# Shaping a nanobody against a rhodanese domain

An aspartate stands out on the surface we are trying to bind, a negative charge on a helix that also offers a glutamine and a leucine. Nearby strands and loops complete the site. The target is a rhodanese domain-containing protein from Rhodocyclales, and the sequence here may be just one domain of it.

Target sequence: MSKSSHDLVVEAKNLIQEVSLEGARQLIQDGAVVLDVREPEEFSAGHVPGAMNIPRGLLEFKLASVPELNDPNRPILVYCKTSGRAALATAVMQVMGVSSAVSLTGGFDAWVGGGLPVDQPAAIDFE

Starting nanobody sequence: QVQLVESGGGLVQAGGSLRLSCTASGRTLSNYWMAWFRQAPGKERDRVSAINPNGNLTWYHDSVKGRFTISRDNAKNTVYLQMNSLKPEDTAVYYCAAIKEYVGNNEDLYDYWGQGTQVTVSS

The two are predicted to dock like this:
Amino acid sequence: MSKSSHDLVVEAKNLIQEVSLEGARQLIQDGAVVLDVREPEEFSAGHVPGAMNIPRGLLEFKLASVPELNDPNRPILVYCKTSGRAALATAVMQVMGVSSAVSLTGGFDAWVGGGLPVDQPAAIDFE
Amino acid sequence: QVQLVESGGGLVQAGGSLRLSCTASGRTLSNYWMAWFRQAPGKERDRVSAINPNGNLTWYHDSVKGRFTISRDNAKNTVYLQMNSLKPEDTAVYYCAAIKEYVGNNEDLYDYWGQGTQVTVSS
Repeated sequence: MSKSSHDLVVEAKNLIQEVSLEGARQLIQDGAVVLDVREPEEFSAGHVPGAMNIPRGLLEFKLASVPELNDPNRPILVYCKTSGRAALATAVMQVMGVSSAVSLTGGFDAWVGGGLPVDQPAAIDFE
Repeated sequence: QVQLVESGGGLVQAGGSLRLSCTASGRTLSNYWMAWFRQAPGKERDRVSAINPNGNLTWYHDSVKGRFTISRDNAKNTVYLQMNSLKPEDTAVYYCAAIKEYVGNNEDLYDYWGQGTQVTVSS
């Protein structure tokens, strides 16, 4: 009996800490690192202010080389578009020894739907 | 009727150690964020440390980082604060508190509070 992607996300959600939009705002106020695990094109179209971007598919390979993600005293707020990629990312981060990560319920869609600020990279000037 | 009971406070010389305990009764708090607050004389109550339900995420106020360690034992319905290298400025009443969602330093939102335990650090 094989597992679907949905089954994997449900299993991950049972193992991780999720936070609501308001909990996420409080974690950021408390100095959390904000990690966007969406694809670069999604990030460039708009992201949570101050977020860093490491796409879900590269996370396991880059995690050890990012000092901000290896501070045991800083929470890490992980988000994607909705919840699936962030739940999987958060679960694997715990397995890899980064236990301070939590996942944002509802992801970037909830952030935007709540009317919260959105940043994007500066436009490139063409000549 | 949920009760949080702190213990382990007392008088200690500067540089000493104390371990506070907070045991809950009336409800299992394994799904709760737990926090320690402290209130020094004439000061506002302020959050010292917090720990998530499964115990793998912690937060510390800058004034106690490296000296204090929060932990929990959900089987005993108990949260701990190990306080090392104590300073006179750590003198305060220490309270434990519980909340089901992360609310940071918003003390008015915590569901349950202990009565507090006095910690006095002499120079």

Every structure and outcome below is a computed prediction, and none has been checked by experiment. Residues are numbered sequentially along each chain, without an antibody numbering scheme.

At the start, the binder's Arg47, in the framework, forms a salt bridge with that aspartate, the target's Asp30. The binder's Trp59 and Tyr102 also meet Asp30, while its Trp33, Asn56 and Leu57 reach a neighbouring strand and loops. A script picks the substitutions, and each candidate is compared with the reference, meaning the best design so far.

## 1. Trp33Tyr

The Trp33Tyr candidate is predicted to associate with the target less readily than the reference. The binder's Trp33, in CDR1, rests against the target's Gln17, on a strand. With tyrosine there, no reliable binding pose emerges. The smaller ring may not cover the glutamine as the broad indole does, so we keep tryptophan.

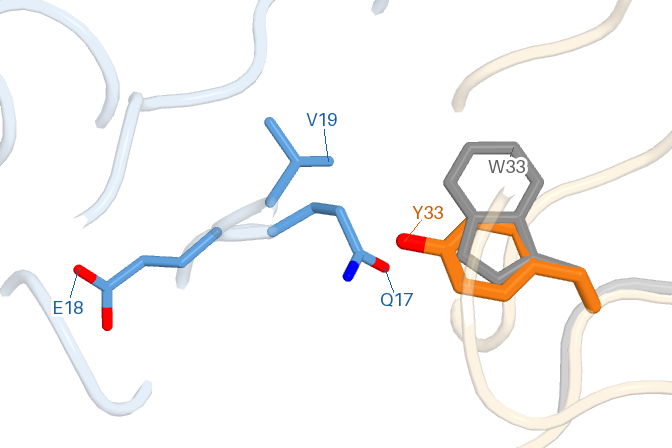
Trp33Tyr laid onto the reference pose near the target's Gln17, Glu18 and Val19, with the old side chain gray, the new one orange and target residues blue. Only one of the repeated predictions is pictured each time, with dashes for its possible hydrogen bonds; only those that persist from model to model count as bonds in the text.

## 2. Thr58Gln

Per the model, Thr58Gln probably leaves affinity about where it was. The binder's Thr58, in CDR2, only grazes the target's Asn73, and the longer glutamine finds no lasting partner. There seems to be little to gain or lose here, and the reference stands.

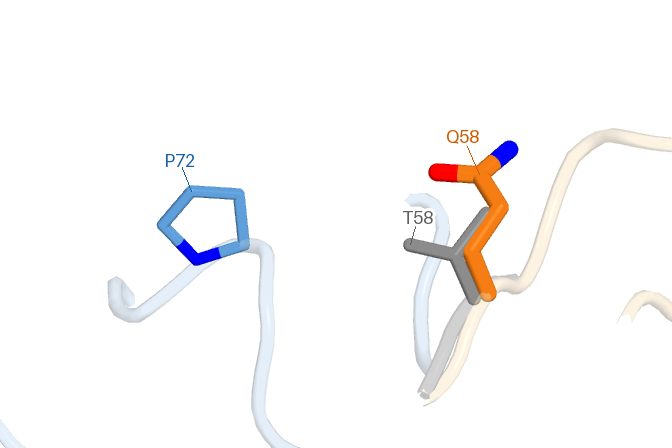
Thr58Gln, with the target's Pro72.

## 3. Trp33Met

If Trp33Met is made, the binder is expected to bind worse. Methionine is hydrophobic, but it offers the target's Gln17 a flexible chain in place of a rigid, flat face, and the complex can no longer be placed with confidence. Greasiness alone does not appear to be enough. Trp33 stays.

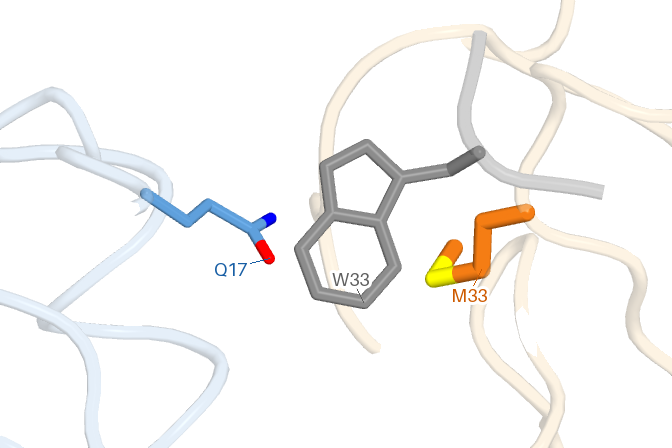
Trp33Met, with the target's Gln17.

## 4. Tyr102Arg

With Tyr102Arg, the modelled nanobody engages the target less readily than the reference. The binder's Tyr102, in CDR3, lies against the target's Gln26, Leu27 and Asp30 and hydrogen-bonds to the aspartate. Arginine could in principle pair with that charge, yet it yields no dependable pose. The binder's Arg47 already supplies a positive partner, and losing the ring probably costs packing along the helix. The substitution is dropped.

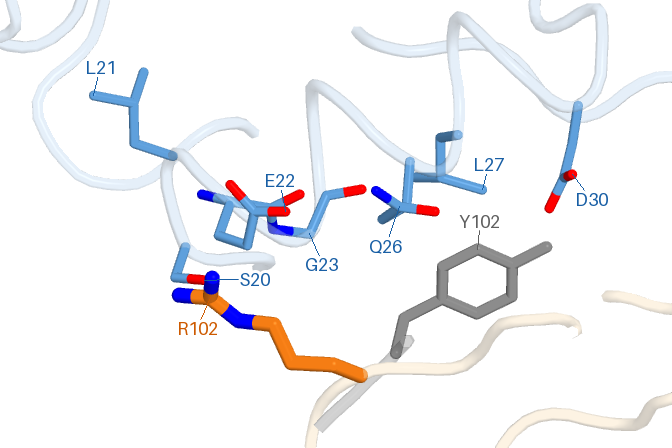
Tyr102Arg laid onto the reference pose, with target residues including Gln26, Leu27 and Asp30.

## 5. Tyr102Trp

The model suggests that Tyr102Trp lowers affinity. Tryptophan keeps an aromatic surface, but the way it would dock is uncertain. It is bulkier than tyrosine and carries its hydrogen-bond donor elsewhere, so it may be unable to lie on the target's helix and reach Asp30 at once. We keep tyrosine.

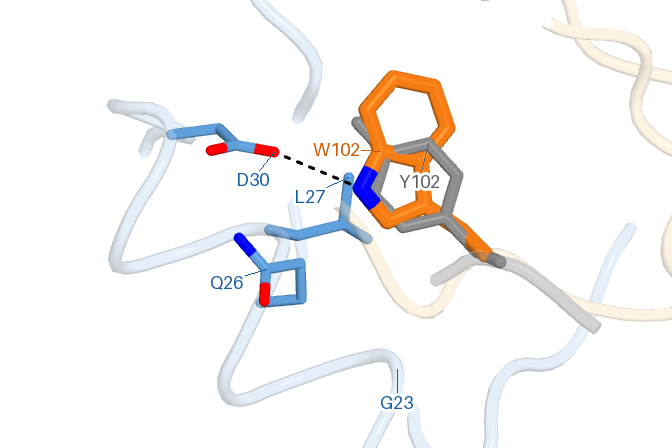
Tyr102Trp, with the target's Gly23, Gln26, Leu27 and Asp30.

## 6. Trp33Thr

Make Trp33Thr, and predicted binding gets worse. Short, branched threonine probably cannot span the distance to the target's Gln17 that tryptophan covers, and the model settles on no convincing arrangement. The reference is unchanged.

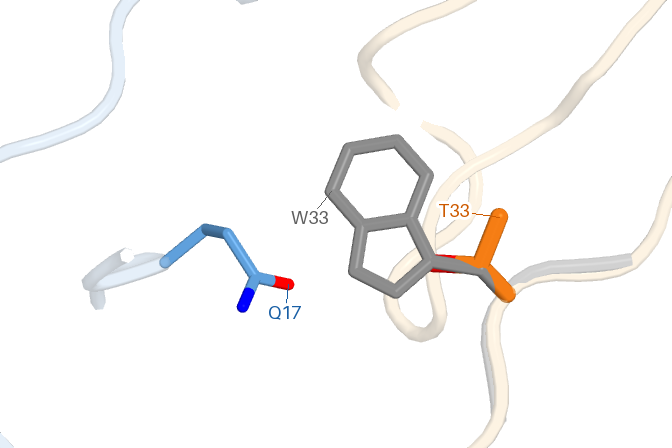
Trp33Thr laid onto the reference pose, with the target's Gln17.

## 7. Asn56Leu

The Asn56Leu candidate is computed to associate about as readily as the reference. The binder's Asn56, in CDR2, sits against the target's loop residue Ser99 and hydrogen-bonds to its backbone. Leucine keeps the packing and gives up the bond at no evident cost, which suggests that the asparagine's amide contributes little. With nothing gained, Leu56 is not carried forward.

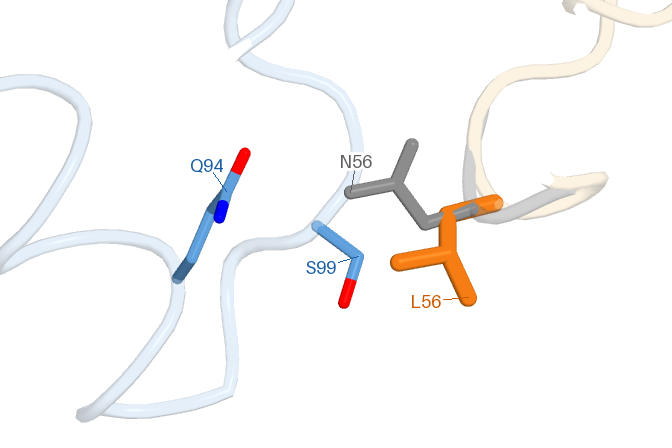
Asn56Leu, with the target's Gln94 and Ser99.

## 8. Gly104Ile

According to the model, Gly104Ile makes little difference to affinity. The binder's Gly104, in CDR3, skims the target's Gln26 and Asp30, whereas isoleucine leans on Glu22 and Gly23 and the pose shifts. The binder's Arg47 now meets Gln26, its Pro53 meets Gln17, and its Asn56 gains a hydrogen bond to Ser99.

These added contacts do not explain the flat result, though the shift may carry an offsetting cost. Glycine stays.

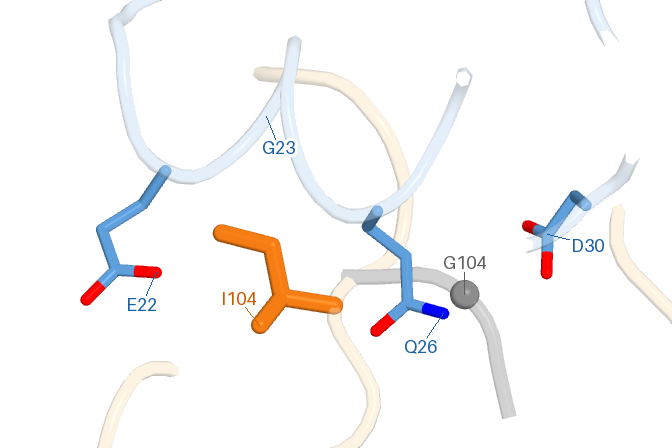
Gly104Ile, with the target's Glu22, Gly23, Gln26 and Asp30.

## 9. Leu57Tyr

If Leu57Tyr is introduced, the binder is predicted to hold the target less well. The binder's Leu57, in CDR2, nestles against the target's loop residues Pro75 and Ser100. Tyrosine leaves the pose unresolved, perhaps because its long, rigid ring overfills a spot that suits a compact aliphatic group. We retain leucine.

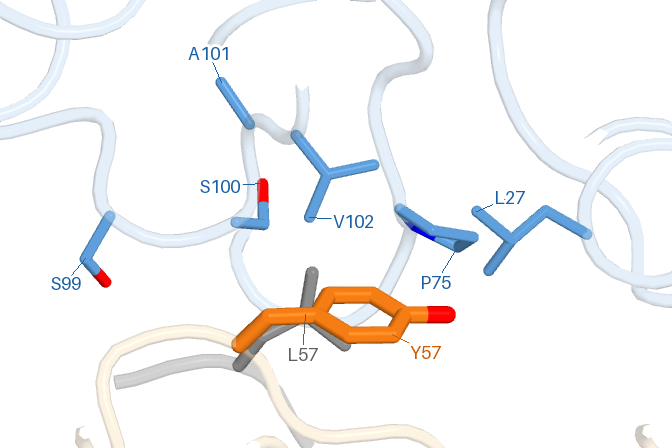
Leu57Tyr, with target residues including Pro75, Ser99 and Ser100.

## 10. Asn52His

The variant carrying Asn52His is expected to associate less readily than the reference. The binder's Asn52, in CDR2, makes only glancing contact with the target's Gln17, yet histidine gives no trustworthy pose. Since there is so little contact to lose, crowding by the larger ring is a plausible cause. Histidine is set aside.

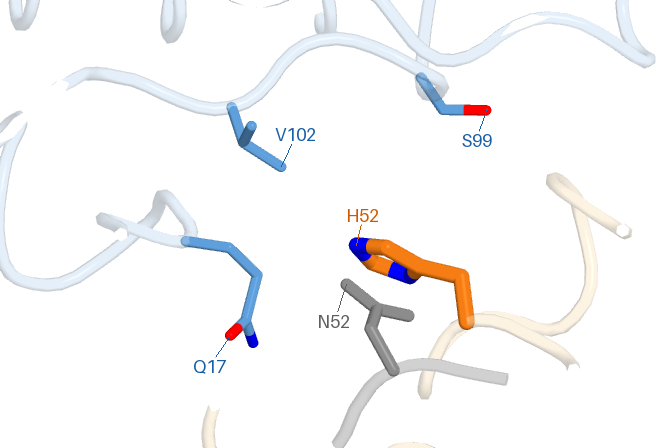
Asn52His, with the target's Gln17, Ser99 and Val102.

## 11. Glu101Asp

Per the model, Glu101Asp probably boosts affinity. The binder's Glu101, in CDR3, hardly reaches the target's Ser20, whereas aspartate packs against that loop residue and hydrogen-bonds to it. The charge is the same and the chain is one methylene shorter, which seems to put the carboxylate where the serine can use it. This candidate becomes the reference.

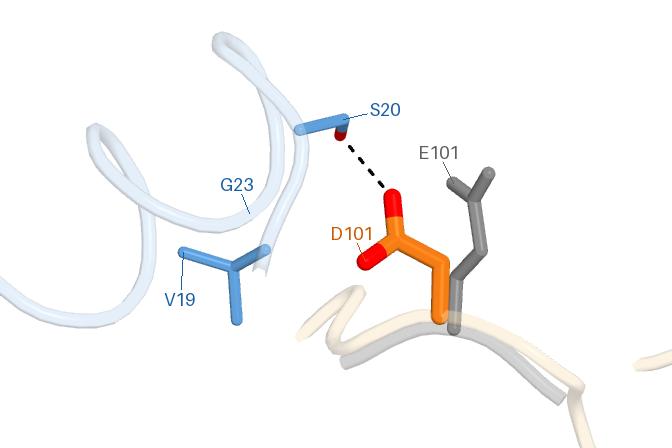
Glu101Asp, with the target's Val19, Ser20 and Gly23.

## 12. Trp33Gln

If Trp33Gln is made, the binder is expected to bind far worse than the new reference. Glutamine might have paired its amide with that of the target's Gln17, but no credible pose appears. Like tyrosine, methionine and threonine, it lacks the large, flat surface that this position seems to need. Trp33 remains.

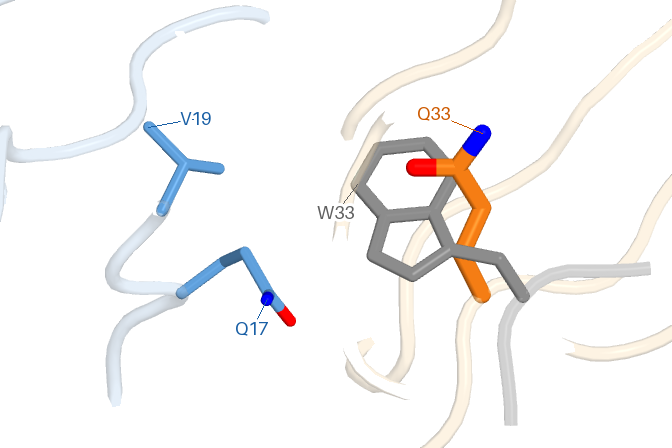
Trp33Gln, with the target's Gln17 and Val19.

## 13. Tyr102Phe

The Tyr102Phe candidate is predicted to associate far less readily than the reference. In this reference, the binder's Tyr102 covers the target's Gly23 as well as Gln26, Leu27 and Asp30, and still hydrogen-bonds to the aspartate. Phenylalanine removes only the hydroxyl, and the model loses confidence in the pose.

That points to the bond with Asp30 as an anchor. Arginine and tryptophan have donors too, so the hydroxyl's exact placement probably matters. Tyrosine is kept.

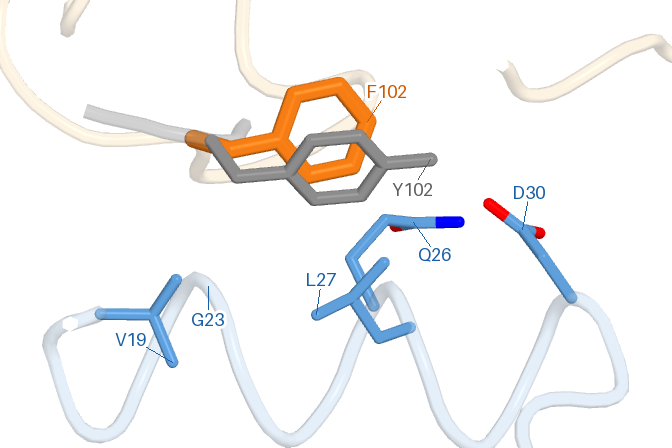
Tyr102Phe, with target residues including Gly23, Gln26, Leu27 and Asp30.

## 14. Asn56Gly

The model indicates that Asn56Gly raises affinity by a wide margin. In the current reference, the binder's Asn56 simply rests on the target's Ser99. Glycine instead hydrogen-bonds to Ser99 through its own backbone.

With no side chain, and with access to backbone angles that strain other residues, it may let CDR2 turn closer to the target. That would also explain why leucine, similar in size to asparagine, changed little. Gly56 joins Asp101 in the reference.

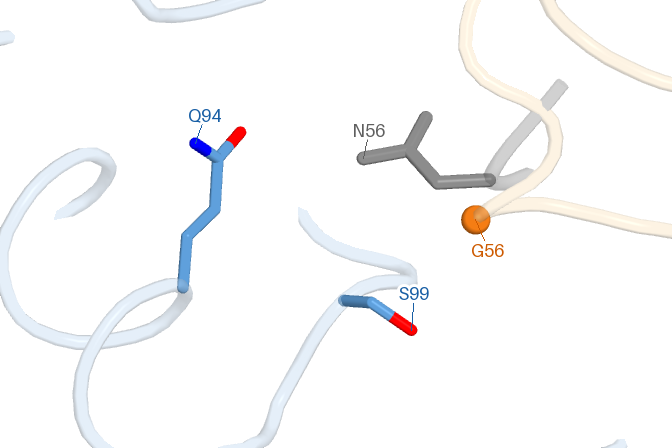
Asn56Gly, with the target's Gln94 and Ser99.

## 15. Val103Pro

Make Val103Pro, and the binder is predicted to bind better. Valine and proline alike only brush the target's Gln26 from this CDR3 position, and the gains appear elsewhere. The binder's Arg47 packs against Gln26, its Asn52 hydrogen-bonds to Gln17, and its Tyr102 picks up Gly23, a contact that comes and goes between models.

Proline restricts the backbone, so it may hold the loop around Tyr102 in a useful shape. It is carried forward.

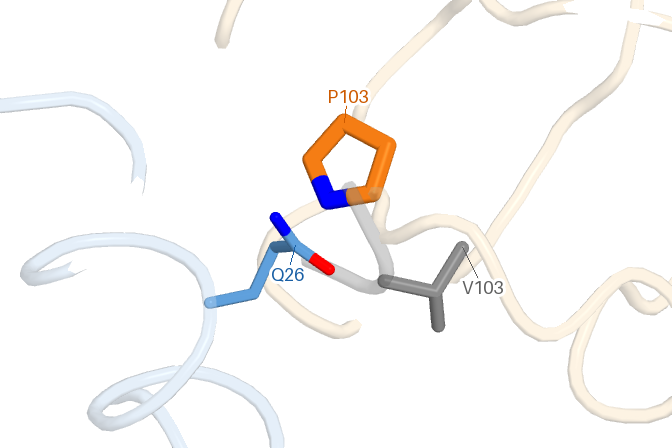
Val103Pro, with the target's Gln26.

## 16. Asn52Ser

With Asn52Ser, the modelled binder associates more readily than the reference. The binder's Asn52 had just gained a hydrogen bond to the target's Gln17, while serine keeps no consistent contact with the target, so the contacts do not account for the gain. Taken with the histidine result, it suggests that a small side chain leaves useful room here. Ser52 is adopted.

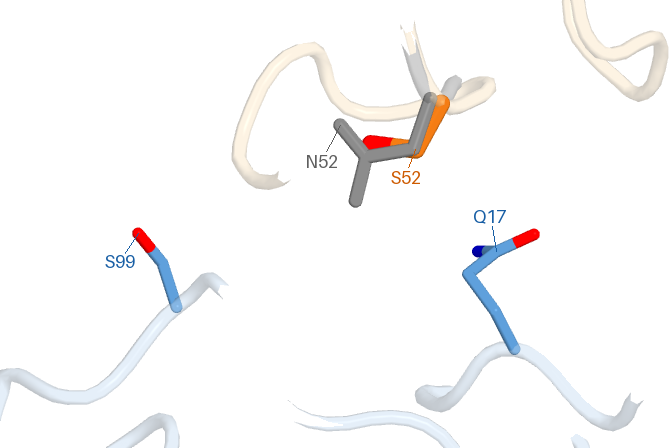
Asn52Ser, with the target's Gln17 and Ser99.

## What this target wants

The best design combines Asn52Ser, Asn56Gly, Glu101Asp and Val103Pro. It is predicted to bind far better than the starting nanobody, with a confidently modelled interface.

Final nanobody sequence: QVQLVESGGGLVQAGGSLRLSCTASGRTLSNYWMAWFRQAPGKERDRVSAISPNGGLTWYHDSVKGRFTISRDNAKNTVYLQMNSLKPEDTAVYYCAAIKDYPGNNEDLYDYWGQGTQVTVSS

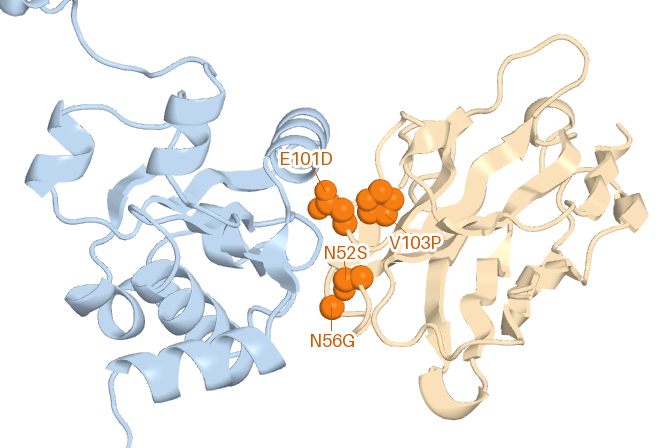
The whole final complex, with the target pale blue, the binder pale orange and the side chains that differ from the start as orange spheres.

The predictions favor a binder that surrounds the target's Asp30. Tyr102 lays its ring along the helix and offers its hydroxyl to the aspartate, Arg47 supplies the salt bridge, and Trp59 packs alongside. The backbone of the binder's Asn105 adds a hydrogen bond to the target's Gln26. Of these binder positions only 102 was varied, and arginine, tryptophan and phenylalanine all fall short there.

On the strands, the models favor a broad tryptophan at binder position 33, covering the target's Gln17 and Val102, with the binder's Pro53 also against Gln17. The target's loops appear to suit compact partners: leucine at 57 for Pro75 and Ser100, glycine at 56 for a backbone bond to Ser99, and aspartate at 101 for hydrogen bonds to Ser20 and its backbone. A small serine at 52 and a rigid proline at 103 seem to help indirectly.

The predictions argue against shrinking Trp33, replacing Tyr102, or putting larger rings at binder positions 52 and 57. Extra bulk at 58 or 104 brings no computed benefit, even at 104, where it adds contacts.